Client: The target is a ferric uptake regulator family protein from Rheinheimera: MTKNRKQVMALLQTKNTAMSAYEVIAAMQQEYDVNLHPMAAYRALDFLLQMHCVLHLRTINKFLYIDGQQHCFWQVFICDNCRQIEKYPLPATIARPMLQHTGSAFQTKDLHIELHGLCKNCCDVPHT

The starting design is an antibody Fv: VH: QVQLQESGPGLVKPSETLSLTCTVSGSSISNEFWHWVRQPPGKGLEGLGVIFGYGGANYNSALMSRVTISKDNSKSQVSLKMSSLTAADTAVYYCARLPSDDEESVWGQGTTVTVSS VL: DIQMTQSPSSLSASLGDRVTISCSASQGINDFLNWYQQKPDGTVKLLIYYADDLESGVPSRFSGSGSGTDYTLTISSLQPEDIATYYCQQDNRFPFTFGGGTKLEIK

The predicted pose of the binder on its target:
């Protein structure tokens, strides 16, 4: 195990915002003076995904810290204008029936919901 | 100097739940990876699961239905629970800080758990 | 899961001998391979991490090598205190898995 995995996690937790792999690489240089190769960054992020410490927000291709011990399922609100992120636990009483509803033989590994729209600040701005 | 100390019952009955606690001194648990490992008599080391001190855990796939690892950062404790015990769960149980290039690996001395009627 | 195959399962060697222990993974592990020593009293310590990095305080007669799926622990000159069981472990992908162990005895 490398310290890069721990450092990447600390960045994501401290920033508490969604970051792309390239934003992680830049922050690693700024915060830790580490030149993290893109492949090493993706390996660190994949490791943290397997630990359930991070969500991969596929609609924006960014990674977001979560407290995986307290909650297994998440809903994430993404502002399409300013990219503000809000994350909320999704109660298992809602999430678990969704996974079981189809009767599918698929082995589902995780669940989260990505919701796109406008945050309050961007909703109050007149459109042109 | 980091020290790990396992504590819990030495003897438990079949079908009961095992509860072990690893108390960490000399280090915060928050930014580290913590491993529970067991060794049945005369056999090798078997990983049970790993927890990251900021949260998140992953478990041995054969045992994940019976094993829960949790933490308490304020008490510097990492805990193991294992339900539905059988004699096959008799082993020495260790807690350890996983190896890293920035921190030394540390193991507890282990605690023996016997599952018997 | 990644299976770790360790050989030999036991080994007897003379003091001063060069000893090698092999560890093979069922898939590539990107050098995320650790070597542990377990003394007869049950005490476990790390020798090598990340395939070839020596842990602090470990004698320089211990070394690691390998890549991909195949890794080796080498003791260049066997000492009396090296009587132990040696385990490899991968920490590339969950769940982290150990080899079956190699019991080393001095004849």
């Amino acid at each position: 195990m490398t310290k890069n995995r721990k450092q990447v996690m600390a960045l994501l937790q401290t920033k508490n915002t969604a970051m792309s792999a390239y934003e992680v690489i830049a922050a690693m240089q700024q915060e830790y003076d580490v030149n993290l190769h893109p492949m090493a960054a993706y390996r660190a992020l994949d490791f943290l995904l397997q630990m359930h410490c991070v969500l991969h927000l596929r609609t924006i291709n960014k990674f977001l810290y979560i407290d995986g011990q307290q909650h297994c399922f998440w809903q994430v609100f993404i502002c399409d204008n300013c990219r503000q992120i809000e994350k909320y636990p999704l109660p298992a009483t809602i999430a678990r029936p969704m996974l079981q509803h189809t009767g599918s033989a698929f082995q589902t590994k995780d669940l989260h919901i990505e919701l796109h729209g406008l945050c309050k600040n961007c909703c109050d701005v007149p459109h042109t | 100097q980091v020290q790990l100390q396992e504590s819990g019952p030495g003897l438990v009955k079949p079908s009961e739940t095992l509860s072990l606690t690893c108390t960490v001194s000399g280090s915060s648990i928050s930014n580290e990876f913590w491993h529970w490992v067991r060794q049945p008599p005369g056999k090798g080391l078997e990983g049970l699961g790993v927890i990251f001190g900021y949260g998140g855990a992953n478990y041995n796939s054969a045992l994940m239905s019976r094993v829960t690892i949790s933490k308490d950062n304020s008490k510097s404790q990492v805990s193991l629970k294992m339900s539905s015990l059988t004699a096959a769960d008799t082993a020495v149980y260790y807690c350890a800080r996983l190896p890293s290039d920035d921190e030394e690996s540390v193991w507890g001395q282990g605690t023996t758990v016997t599952v018997s009627s | 899961d990644i299976q770790m195959t360790q050989s030999p399962s036991s080994l007897s060697a003379s003091l001063g001998d060069r000893v090698t222990i092999s560890c093979s993974a069922s898939q590539g592990i990107n050098d995320f391979l650790n070597w542990y020593q377990q003394k007869p009293d049950g005490t476990v310590k790390l020798l090598i991490y990340y395939a070839d990095d020596l842990e602090s305080g470990v004698p320089s007669r211990f070394s690691g090598s390998g890549s991909g799926t195949d890794y080796t622990l080498t003791i260049s000159s066997l000492q009396p205190e090296d009587i132990a069981t040696y385990y490899c472990q991968q920490d590339n992908r969950f769940p982290f898995t150990f080899g079956g162990g190699t019991k080393l005895e001095i004849k």

How does it sit?

Consultant: Every structure and outcome here is a prediction, with no measured affinity behind it. HC and LC mark the antibody's heavy and light chains, each numbered sequentially.

HC Phe33 and Val50, with LC Phe94 and Phe96, cover a hydrophobic patch around the target's helical Phe47 and Met51. HC Glu32, Asp101 and Asp102, with LC Asp91, meet the target's basic N-terminal stretch, Met1 through Lys6. The HC CDR2 loop reaches target Met9, Gln13 and Cys53.

Client: What comes of HC Asn31 to Asp with HC Gly55 to Tyr?

Consultant: This step is expected to hurt badly. HC Asn31 grazes target Lys6, and HC Gly55 lies near target Cys53, Asp67 and Gln69. Tyrosine may crowd that loop, but the variant has no reliable pose from which to read new contacts.

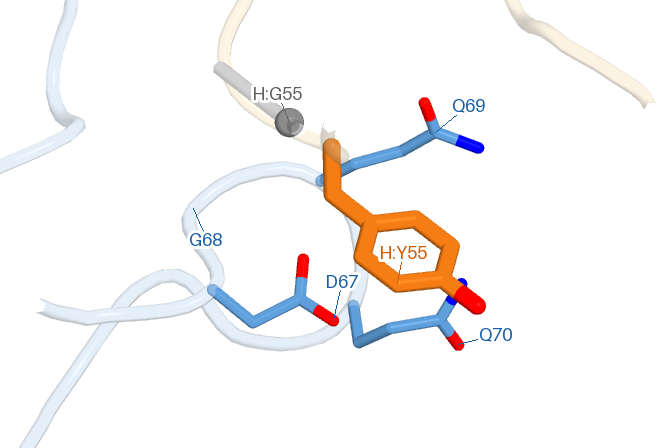
HC Gly55 to Tyr is overlaid on the starting pose near target Asp67, Gly68, Gln69 and Gln70, with the old residue gray, the new orange and the target blue. Each close-up shows one of several predicted models, with close polar atoms joined by dashes; the discussion ignores those that don't recur across predictions.

Client: And HC Glu32 to Tyr with LC Asp91 to Asn?

Consultant: These are expected to hurt greatly. HC Glu32 forms a salt bridge with target Lys6, while LC Asp91 hydrogen-bonds to target Met1 and Arg5. The replacements cannot be placed confidently, though removing two acids beside a basic stretch is a plausible cost.

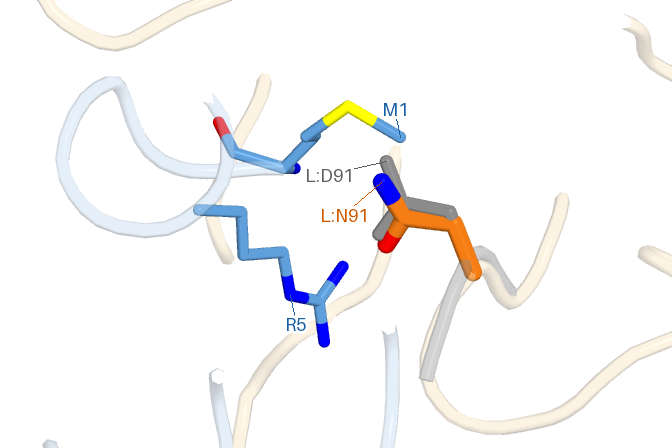
LC Asp91 to Asn is overlaid beside target Met1 and Arg5.

Client: How about HC Pro99 to Leu and HC Asp101 to Leu?

Consultant: The pair is expected to hurt severely. HC Pro99 brushes target Met1, and HC Asp101 rests against target Thr2 and Lys3, bonding to the latter's backbone. The new arrangement is uncertain; the leucines may reshape the loop while removing a useful charge.

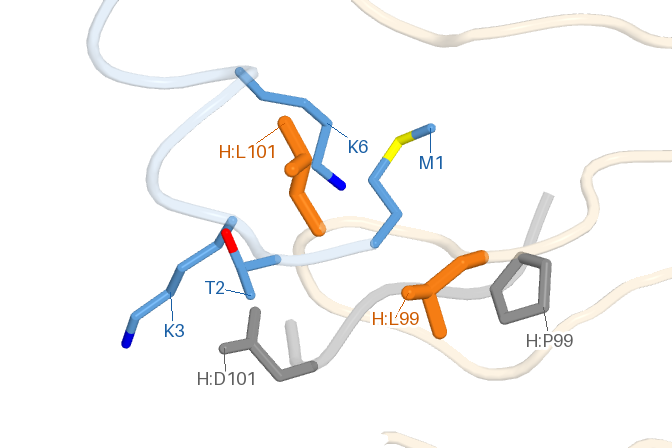
HC Pro99 to Leu and Asp101 to Leu are overlaid near target Met1, Thr2, Lys3 and Lys6.

Client: What if HC Asn31 to Asp accompanies HC Asp101 to Asn?

Consultant: That is expected to hurt a great deal, and no dependable pose emerges. Asparagine keeps roughly the shape of HC Asp101 but loses its charge beside target Lys3. Perhaps an acid at HC 31, originally only brushing target Lys6, cannot compensate, or is itself harmful.

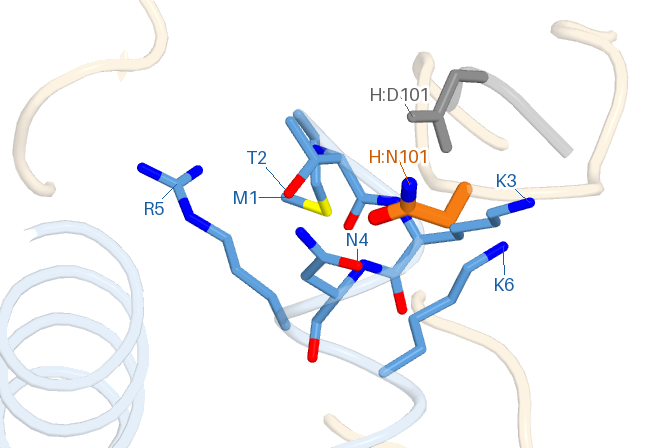
HC Asp101 to Asn is overlaid along target Met1 through Lys6.

Client: What about HC Tyr54 to Pro with LC Asp91 to Tyr?

Consultant: Together they are expected to hurt sharply. HC Tyr54 leans on target Gln13, and the LC Asp91 side chain bonds to the backbone of target Met1. Their successors' contacts are unclear. Proline could distort the HC loop, while tyrosine, like asparagine earlier, removes the LC acid.

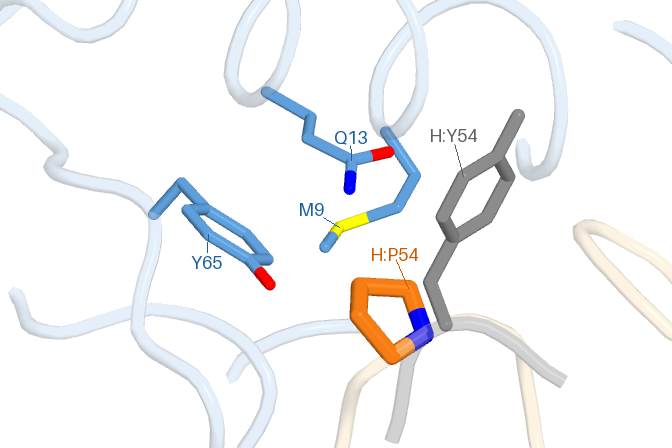
HC Tyr54 to Pro is overlaid near target Met9, Gln13 and Tyr65.

Client: How do HC Phe52 to Ser and HC Gly55 to Asp fare?

Consultant: They are expected to hurt. Serine removes a ring lying against target Met9 and Cys53, and aspartate introduces an acid near target Asp67. Repulsion is possible, but without a trustworthy pose or separate mutations, neither takes the blame.

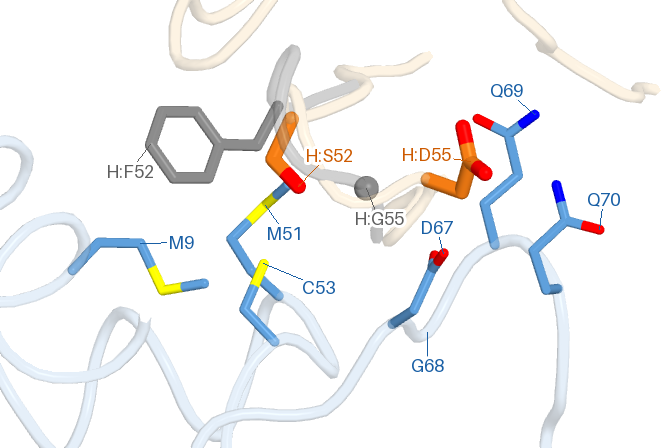
HC Phe52 to Ser and Gly55 to Asp are overlaid near target Met9, Cys53, Asp67 and Gln69.

Client: And HC Asn31 to Arg with HC Phe52 to Trp?

Consultant: This combination is expected to hurt. Arginine brings positive charge near target Lys6, and tryptophan may be too large for the space by target Met9 and Cys53. Both are inferences, since the variant's placement is unresolved.

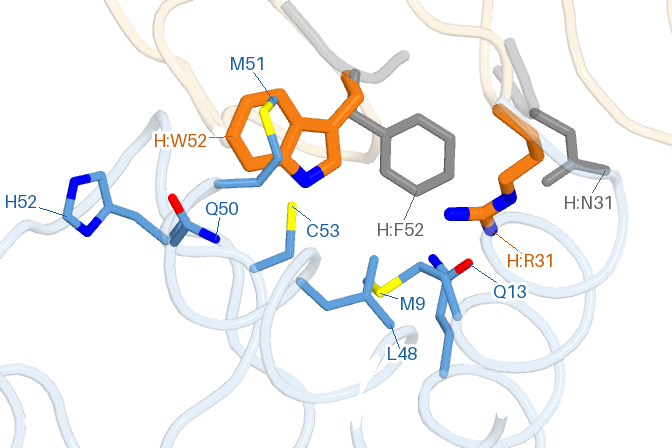
HC Phe52 to Trp and Asn31 to Arg are overlaid with target Met9, Gln13, Met51 and Cys53 in view.

Client: What follows from HC Gly56 to Ser, HC Pro99 to Ala and LC Asp53 to Lys?

Consultant: The three are expected to hurt, leaving no convincing pose. HC Gly56 skims target Met51 through Cys53, Gly68 and Gln69; HC Pro99 hardly reaches the target, and LC Asp53 has no consistent partner. These contacts explain little, though glycine and proline may maintain loop shape.

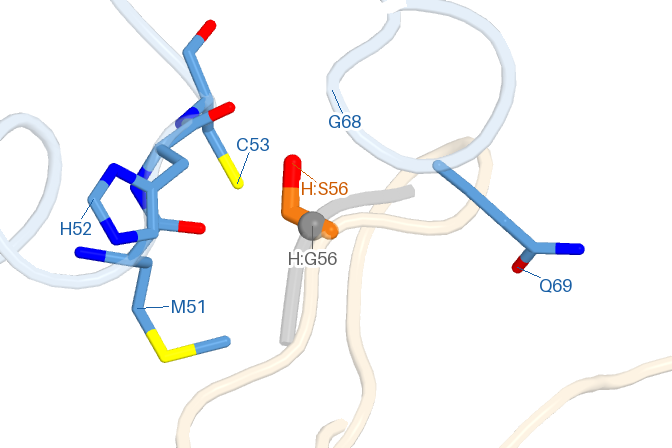
HC Gly56 to Ser is overlaid near target Met51, His52, Cys53, Gly68 and Gln69.

Client: What about HC Ile51 to Pro with HC Leu98 to Ile?

Consultant: The step is expected to hurt. HC Ile51 lightly touches target Met51 and Gln69, as HC Leu98 does target Met1. New contacts are uncertain, but proline removes a backbone hydrogen-bond donor and might disturb the base of HC CDR2.

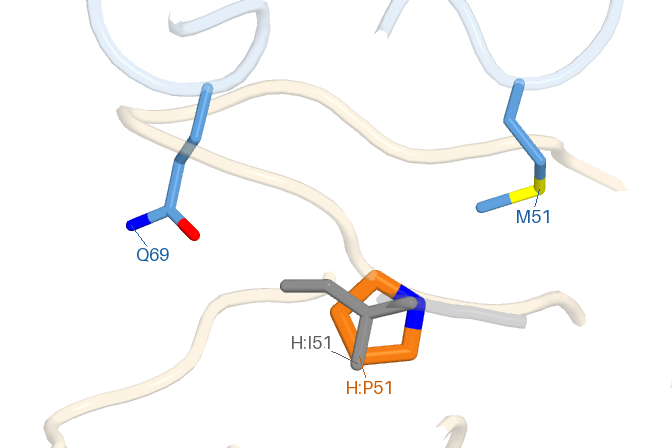
HC Ile51 to Pro is overlaid beside target Met51 and Gln69.

Client: And HC Phe33 to Asp with HC Asp102 to Leu?

Consultant: Those are expected to hurt heavily. HC Phe33 nestles against target Met1, Lys6, Phe47 and Met51, while HC Asp102 touches target Lys3 and pairs with Lys6. No credible pose results, plausibly because charge replaces a ring on a hydrophobic patch and leucine removes a salt bridge.

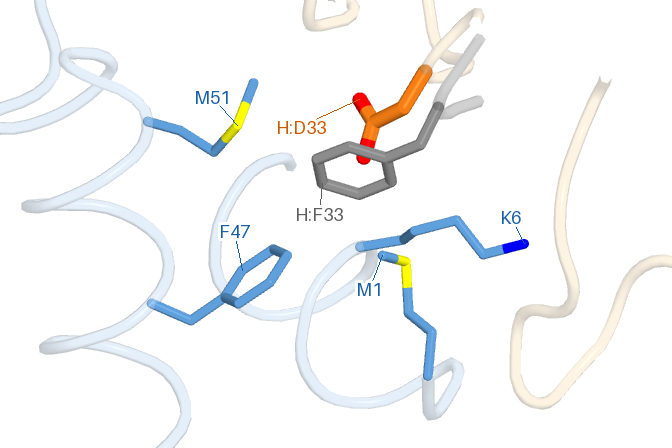
HC Phe33 to Asp is overlaid among target Met1, Lys6, Phe47 and Met51.

Client: How does HC Asn31 to Tyr do with LC Phe94 to His?

Consultant: It is expected to hurt badly. HC Asn31 is peripheral, whereas LC Phe94 covers target Phe47, Gln50 and Met51. The more polar histidine may suit that surface poorly, although the new geometry is unsettled and tyrosine could contribute.

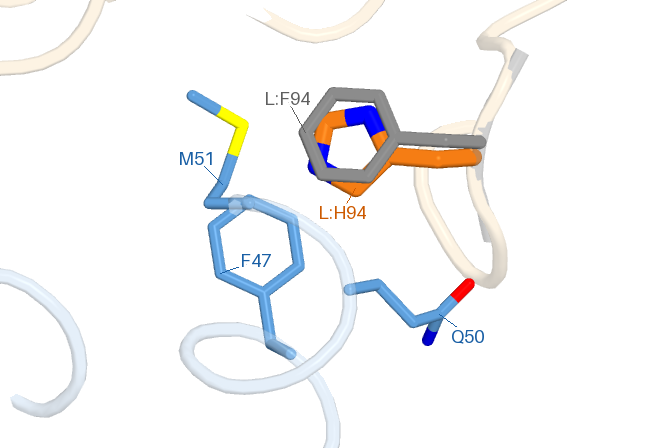
LC Phe94 to His is overlaid against target Phe47, Gln50 and Met51.

Client: What about HC Phe52 to Ala with HC Asp101 to Glu?

Consultant: This pair is expected to help, and the variant replaces the starting design as the current lead. HC Ala52 gives up the ring's packing against target Met9 and Cys53, only grazing Met51 and Cys53. Meanwhile HC Phe33 gains target Met9, and LC Asn30 reaches target Arg43.

HC Glu101 stays against target Lys3 but loses the Thr2 contact and the backbone bond, and HC Asp102 leaves that lysine. Unlike leucine and asparagine, glutamate preserves the charge, which may matter more than those contacts. The ring at HC 52 appears dispensable, so its loss alone is a poor explanation for the serine result. Neither mutation is isolated.

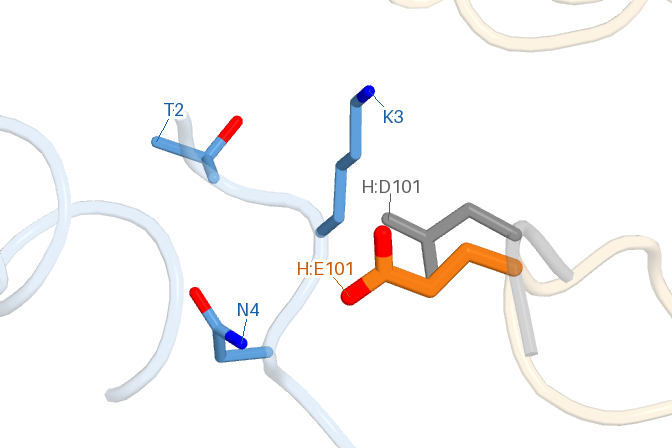
HC Asp101 to Glu appears beside target Thr2, Lys3 and Asn4.

Client: And HC Tyr54 to Arg with LC Asp52 to Ser?

Consultant: They are expected to help, so both join the current lead. Beforehand, HC Tyr54 contacts target Gln13 and Tyr65. Arginine keeps the Gln13 contact, while its backbone hydrogen-bonds to target Tyr65 and the backbone of Gly68. The HC Ala57 backbone also gains a bond to target His52. Better loop seating is a reasonable inference, and proline at HC 54 could have prevented such bonding. LC 52 has no persistent contact either way, but may still contribute.

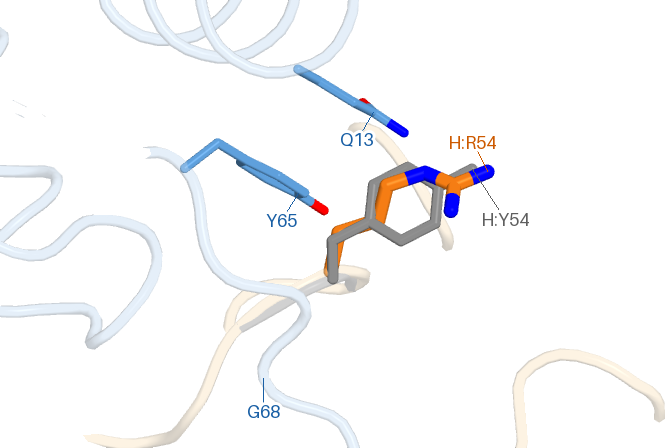
HC Tyr54 to Arg appears with target Gln13, Tyr65 and Gly68.

Client: What comes of HC Ala57 to Pro, HC Ser105 to Ala and LC Phe32 to Asp?

Consultant: The trio is expected to help and is carried forward. HC Pro57 retains the backbone bond to target His52 and may stiffen the loop. LC 32 shifts from target Arg5 to Thr2, adding an acid that may suit this basic region, though no salt bridge appears. HC 105 has no stable contact before or after. HC Lys71 gains packing against target Gln69, while hydrogen bonds from LC Asn30 to target Arg43 and LC Phe94 to target Gln50 disappear. These mixed changes single out no cause.

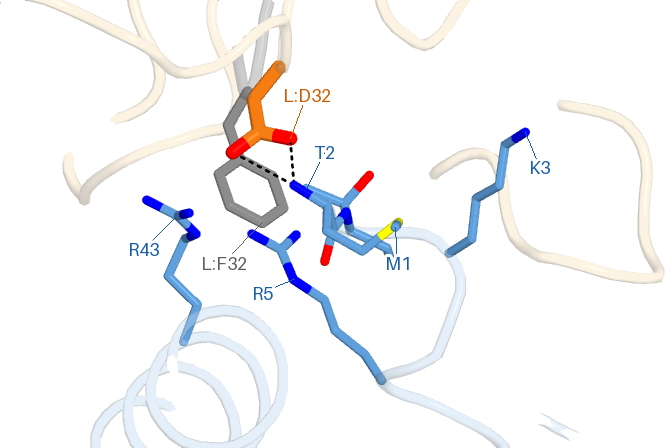
LC Phe32 to Asp appears near target Met1, Thr2, Lys3, Arg5 and Arg43.

Client: Which design comes out best overall?

Consultant: The current lead, carrying HC Ala52, Arg54, Pro57, Glu101 and Ala105 with LC Asp32 and Ser52: VH: QVQLQESGPGLVKPSETLSLTCTVSGSSISNEFWHWVRQPPGKGLEGLGVIAGRGGPNYNSALMSRVTISKDNSKSQVSLKMSSLTAADTAVYYCARLPSEDEEAVWGQGTTVTVSS VL: DIQMTQSPSSLSASLGDRVTISCSASQGINDDLNWYQQKPDGTVKLLIYYASDLESGVPSRFSGSGSGTDYTLTISSLQPEDIATYYCQQDNRFPFTFGGGTKLEIK

It is predicted to be far better than the start, with moderate confidence in its interface.

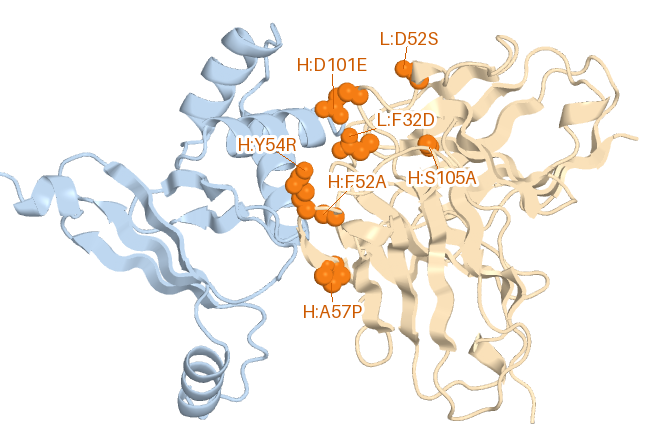
The whole complex shows the target in pale blue, the antibody in pale orange and the mutated side chains as orange spheres.

Client: What does this target want from a binder?

Consultant: The predictions favor hydrophobic cover over target Phe47 and Met51, supplied by aromatic HC Phe33, LC Phe94 and LC Phe96 beside the smaller HC Val50 and Ala52. They favor acids facing the target's basic N-terminus: HC Glu32 at Lys6, HC Glu101 at Lys3, LC Asp32 at Thr2 and LC Asp91 near Arg5. They also favor an HC CDR2 whose backbone bonds to the target, with HC Arg54, Gly56 and Pro57 meeting target Gly68, Met51 and His52 respectively.

Because the mutations come in groups, rules for single positions remain tentative. The predictions argue against neutralizing those acids, making the central aromatics polar, enlarging HC 52, replacing HC Gly55, Gly56 or Pro99, and putting proline at HC 51 or 54.